Researcher: The target is a nucleotidyltransferase domain-containing protein from Gammaproteobacteria: MKALAIFGSTARNEREFDSDIDMIGIYEGSIIKSVNHANVSLFLYPEKVLNEKMLSGDLFALHLVKESIPIFGEETLNKIYSRFKYKDSYREEMDTSLMLAFKILNLYEELTVFNEANKKLVWSLRTFIISVSAQDQTPVFSKKLIAGYLKLLSINSESILRLINMKSMKSKLPKCILNEFKSLFDELYVKFGSKHLLANESLINDIIDGIKGLDKVSDY

The starting nanobody, numbered sequentially along its chain, is: QVQLQESGGGLVQAGGSLRLSCAASGTIISIRPMGWYRQAPGKEREFVAAIYIGGSTKYADSVKGRFTISRDNAKNTVYLQMNSLKPEDTAVYYCAVVNGDVTDTSENEYWGQGTQVTVSS

The predicted pose of the binder on its target:
């Protein structure tokens, strides 16, 4: 292994009870691997693959550049991170996040298993705001900074933070919380949407199929 | 391509009610904001009501409390329930896809052909 770093809430000294410790490792393989043990998530990347993500302005790559702390191999990491270039546009990420959120909200009442739907709904909210911040080249990744990034009429920062924390909810969201998500995403669509969304339909369909697949297994 | 078809217009006495329908070809209504607009003779088209993808609604001040916009995603149809109708509500009513500020119709898409509402005193 050439290099190793921590990132995310652990790197910010904001780790909450039962949250994962996120780690990135640079290794001499050919494919991306993930290793999970207890509350540690280790993402193993070939250097070439991570260089490609840096050059393409990938949001995960941006997160590493902004928030990783090296354990060892800092020179290797600095070389890789120096390749990072913002995309010209994060419109696809914003549009994908909006469309995914609305699809989850539209099917929500038909589900009997809710934990994956709740996680992906929160992922959509986080990814949308992260994408806007990346477009502005003032990226934010912590819950608190995400919640405070946009000035919205329908919802305040404290309520956005409460919605982000719903990713840990394993049961059906209360109706009032679901309605807050709906109002929030309607305002985001009005402010940032376009008449022809450039959404990644393949990614959306894979996530929706995953949500429905878990629901079908539960019904069996 | 998307086509919008209004129906439910007609002649009604003041104080009466009508329900307009806007049926779409395809799933556009579940994934786009929808709006009702009206145009009286010799006047510009004006905003009446909108419903957003998540279900939030917006109304012109002149119709608040009297009109209700709603949606049935399974039927791919938007409705405008018009109660306590006044002669001033006489107009051709149009539905469209909303693409921004509801009062700025320049970006709206897929306008229907309209349905006449006539309110007699």

How does it sit?

Modeller: It has no reliably predicted position on the target. All structures and binding effects here are computed, not measured.

Researcher: The first round combines S30H in CDR1 with Y52H and I53E in CDR2. What happens?

Modeller: It underperforms the starting design in silico. Neither has a dependable pose, so contacts cannot explain the difference.

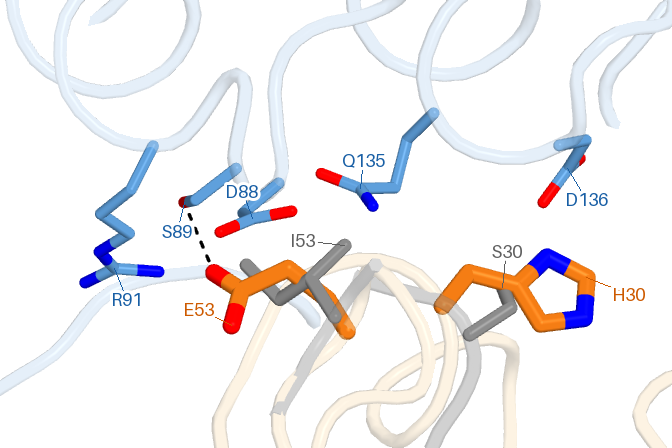
I53E and S30H near target Asp88, Arg91 and Gln135, with the old binder overlaid on the new pose; old side chains are gray, new ones orange and target residues blue. Dashes in these pictures mark polar contacts in a single prediction; only those that persist from model to model count as bonds in the text.

Researcher: What about I31F in CDR1 and G55R in CDR2?

Modeller: Computed binding goes down. Both add bulk, but the placement stays too uncertain to say whether that matters.

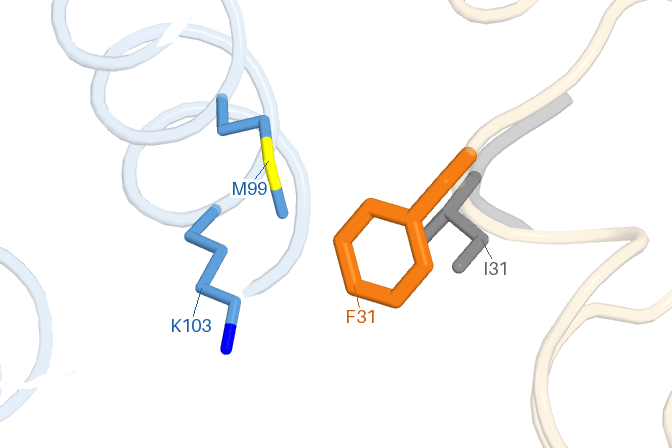
I31F with target Met99 and Lys103.

Researcher: And Y52H and G54D, plus N99D in CDR3?

Modeller: This is expected to be a weaker binder, again without a settled pose. The starting sequence remains the working design.

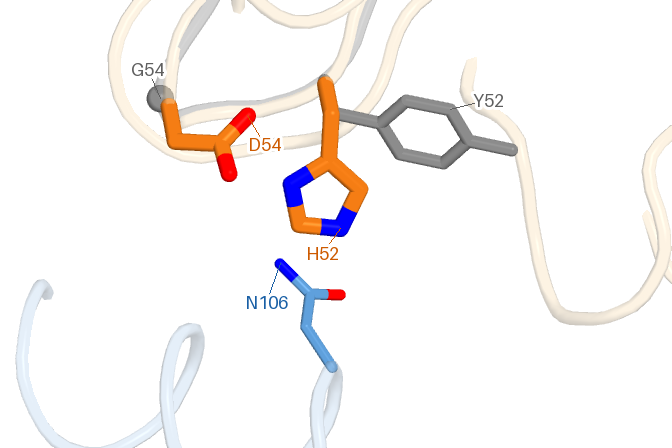
Y52H and G54D with target Asn106, the old binder overlaid on the new pose.

Researcher: Suppose N99D comes with E107Q, also in CDR3?

Modeller: The pair outperforms the start in silico and becomes the working design. A credible pose emerges, with binder Asp99 against target Lys195 and binder Gln107 grazing it. An acid may suit that lysine, though neither substitution is isolated. CDR2 lies against the helix carrying target Asp186.

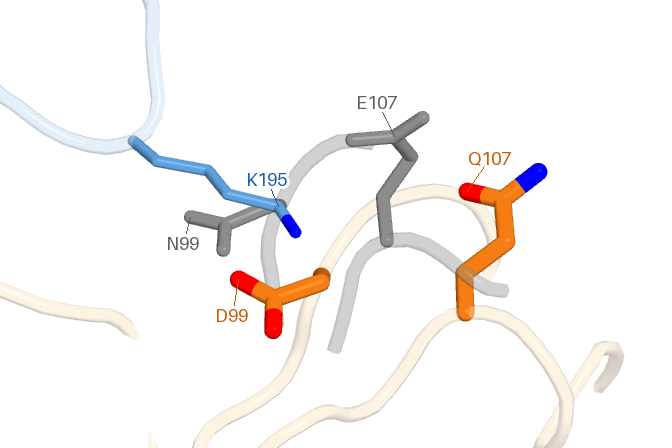
N99D and E107Q with target Lys195.

Researcher: What do G54I and G55H do in CDR2?

Modeller: Computed binding falls sharply. Both glycines made backbone hydrogen bonds to target Asp186, and now the pose is unresolved. Glycine permits tight turns and close approach, which these two side chains together may prevent.

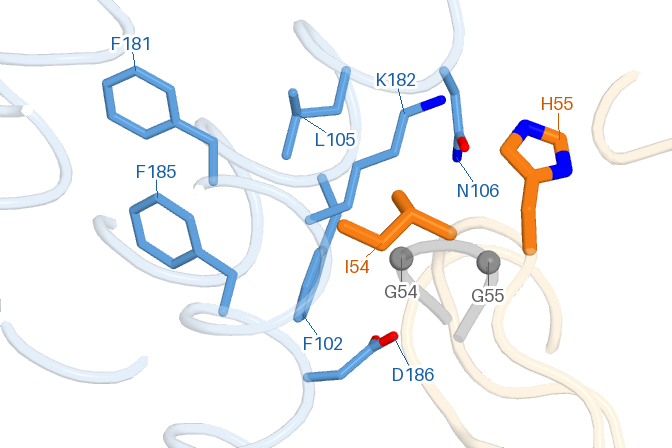
G54I and G55H with target residues including Phe102, Lys182 and Asp186.

Researcher: How about Y52P, S56A and Q107E?

Modeller: They are predicted to be very harmful, and no clear pose survives. Binder Tyr52 rested on target Asp186 and Val190, while binder Ser56 hydrogen-bonded to Asp186 through both backbone and side chain. Losing the ring and the hydroxyl could each matter, as could reversing the substitution beside target Lys195.

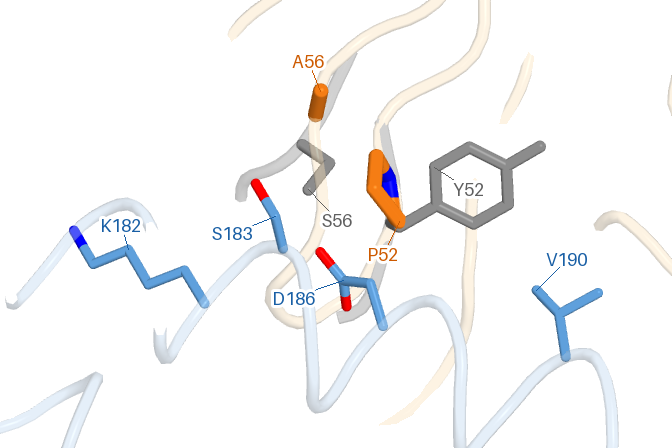
S56A and Y52P overlaid on the earlier pose, with target Lys182, Ser183, Asp186 and Val190.

Researcher: And Y52W with S56T?

Modeller: Computed binding goes up, and both are carried forward. Binder Trp52 still covers target Asp186 and Val190, and Thr56 keeps both hydrogen bonds, so the aromatic and hydroxyl chemistry is preserved. Binder Arg32 gains a hydrogen bond to target Tyr189, while binder Ile31 leaves target Met99.

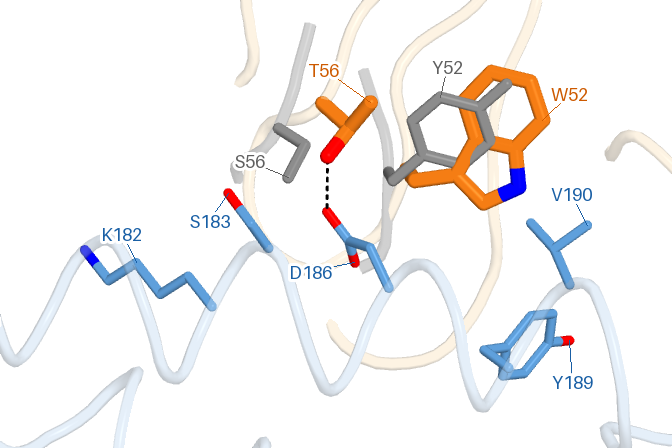
S56T and Y52W with target residues including Asp186, Tyr189 and Val190.

Researcher: Next come P33A in CDR1, W52Y and I53M. How do they fare?

Modeller: This is expected to be a stronger binder, and it becomes the working design. Binder Tyr52 reaches target Tyr189 as well as Asp186 and Val190. Like the isoleucine before it, Met53 lies against target Phe102 and Tyr189 and bonds to Asp186 through its backbone. Ala33 touches Tyr189 more lightly than proline did, binder Arg32 loses its bond there, and binder Ile31 meets target Lys103. Flexible methionine may fit the aromatic patch better, but the credit is shared.

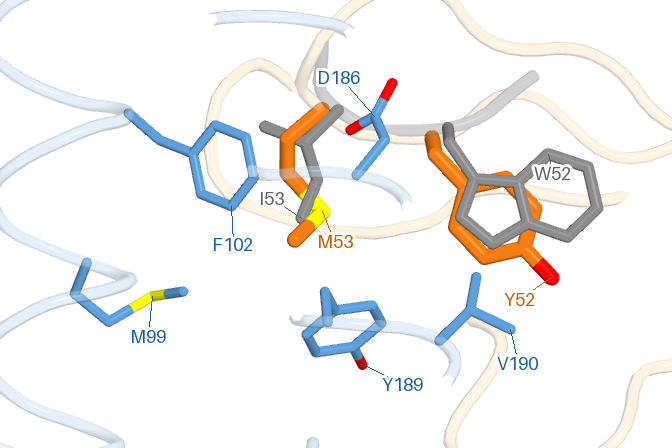
I53M and W52Y with target Met99, Phe102, Asp186, Tyr189 and Val190.

Researcher: What about S30K, I31V and G55Y?

Modeller: The variant underperforms badly in silico. Binder position 30 loses a faint contact with target Phe102 and still brushes Asn106. The shorter Val31 keeps target Met99 but loses Lys103, and binder Tyr55 retains the backbone bond to Asp186. These modest shifts do not explain so large a drop.

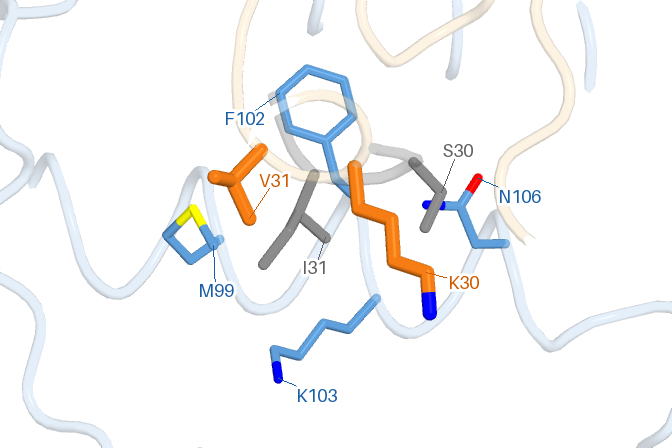
I31V and S30K with target Met99, Phe102, Lys103 and Asn106.

Researcher: And I29L in CDR1, with D99N and S106G in CDR3?

Modeller: The combination is predicted to be helpful and is kept. Where aspartate only leaned on target Lys195, binder Asn99 also meets Ser194 and hydrogen-bonds to Tyr189. Binder Gly106 newly grazes Lys195, while position 29 has no lasting contact before or after.

Three more hydrogen bonds appear: the binder's Val98 backbone to target Tyr189, its Asp101 backbone to the Val190 backbone, and its Gln107 to the Lys195 backbone. One from binder Asn73 to target Asn106 disappears. CDR3 seems to seat more closely, perhaps helped by glycine's flexibility, and evidently needs no acid at 99.

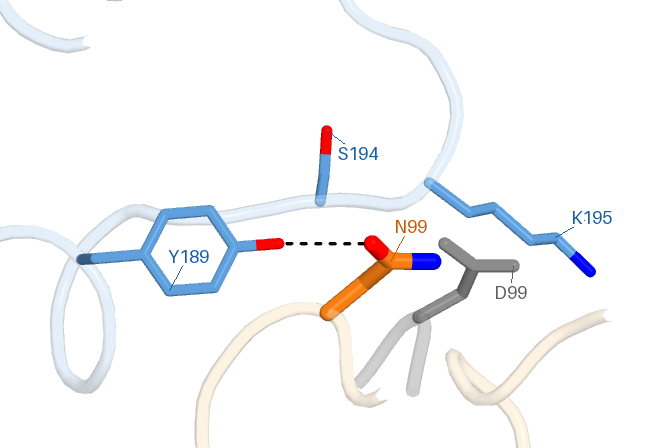
D99N with target Tyr189, Ser194 and Lys195.

Researcher: What follows from Y52T, Q107Y and E109M?

Modeller: A far weaker binder is expected, with no trustworthy pose. The substitutions remove the ring lying across target Asp186, Tyr189 and Val190, the amide bonded to the Lys195 backbone, and the acid against that lysine. Any of these could contribute.

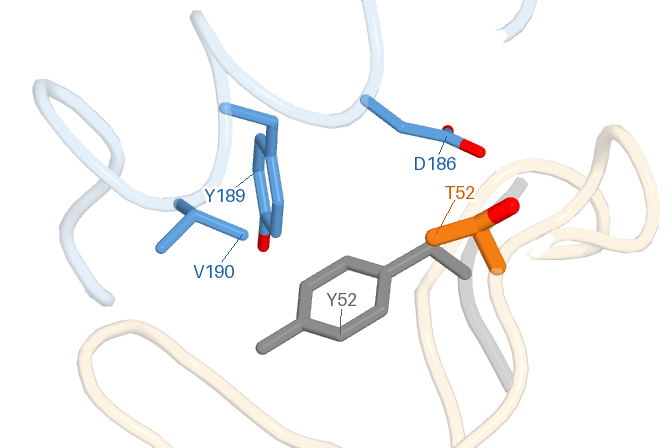
Y52T overlaid on the earlier pose, with target Asp186, Tyr189 and Val190.

Researcher: How about S30Y and E109D?

Modeller: Computed binding drops steeply. Binder Tyr30 packs against and hydrogen-bonds to target Lys103, where serine only brushed Asn106. Binder Arg32 reaches target Leu197, and Asn73 regains its bond. But the shorter binder Asp109 merely skims target Lys195 and His196, the bonds from Asp101 and Gln107 vanish, and binder Asn99 leaves Ser194. The gains apparently cannot offset a loosened CDR3.

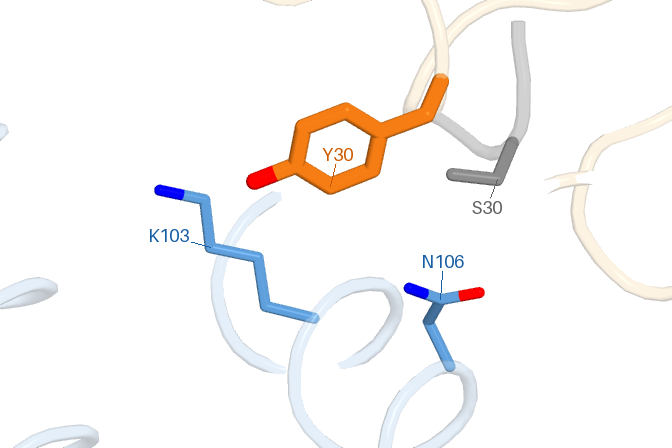
S30Y with target Lys103 and Asn106.

Researcher: And I31T with V98F?

Modeller: Together they are predicted to be strongly harmful. Binder Thr31 settles against target Lys103 but loses isoleucine's light touch on Met99. Phe98 keeps the backbone bond to target Tyr189, and binder Asn99 adds packing on Tyr189 and a bond to the Ser194 backbone. However, the backbone bond between binder Asp101 and target Val190 breaks, possibly because the bulky ring shifts CDR3.

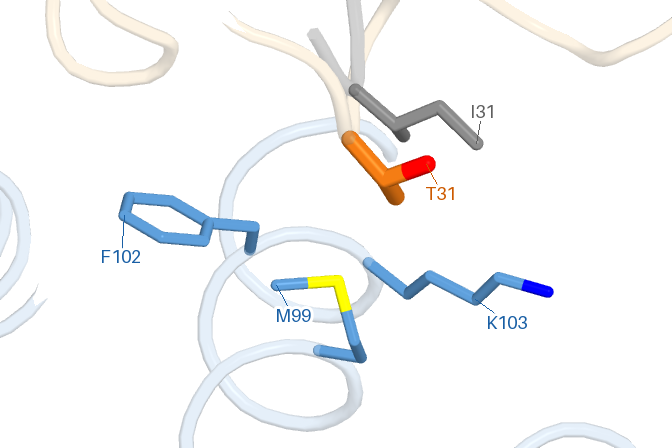
I31T with target Met99, Phe102 and Lys103.

Researcher: What do T56Y, N99F and G106Y do?

Modeller: They underperform by a wide margin in silico. Binder Tyr56 keeps the backbone bond to target Asp186 but loses the side-chain one. Phe99 spreads over target Gly193, Ser194 and Lys195 but cannot hydrogen-bond to Tyr189, and binder Tyr106 loses touch with the target. Binder Ala33 and Val98 part from Tyr189, and Asp101 from Val190. New bonds from binder Arg32, Asn73 and Glu109 seem a poor exchange.

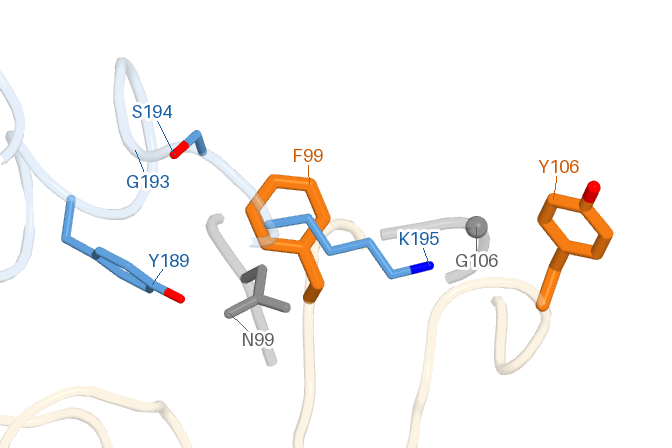
N99F and G106Y with target Tyr189, Gly193, Ser194 and Lys195.

Researcher: Which design is best overall?

Modeller: The one from round ten, which differs from the start by I29L, P33A, I53M, S56T, S106G and E107Q. It has a confidently modelled interface and is expected to be a much stronger binder: QVQLQESGGGLVQAGGSLRLSCAASGTILSIRAMGWYRQAPGKEREFVAAIYMGGTTKYADSVKGRFTISRDNAKNTVYLQMNSLKPEDTAVYYCAVVNGDVTDTGQNEYWGQGTQVTVSS

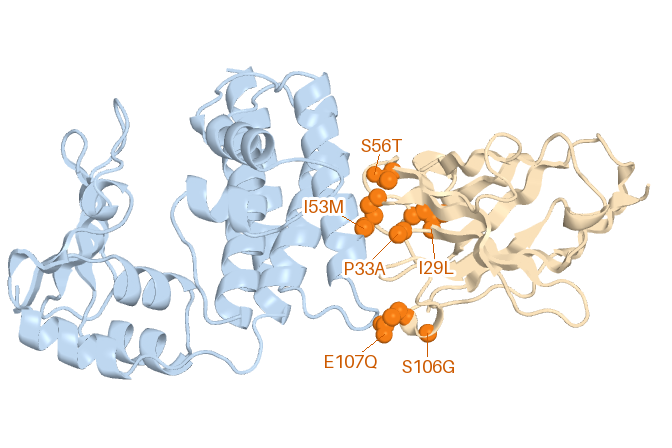
The final complex, with the target pale blue, the binder pale orange and side chains that differ from the start as orange spheres.

Researcher: So what does this target want?

Modeller: The predictions favor a CDR2 wrapped around target Asp186, with backbone hydrogen bonds from binder positions 53 to 56, glycines at 54 and 55, and a small hydroxyl side chain at 56. They favor an aromatic ring at 52 over target Val190, and a hydrophobic residue at 53 against Phe102 and Tyr189.

In CDR3, they favor asparagine at 99 bonded to target Tyr189, backbone bonds from Val98 and Asp101, and Gln107 and Glu109 beside target Lys195. Since substitutions came in groups, these preferences are inferences. The modelled results argue against losing the ring at 52, enlarging positions 54 to 56, or adding bulk that may disturb CDR3, even when new contacts form elsewhere.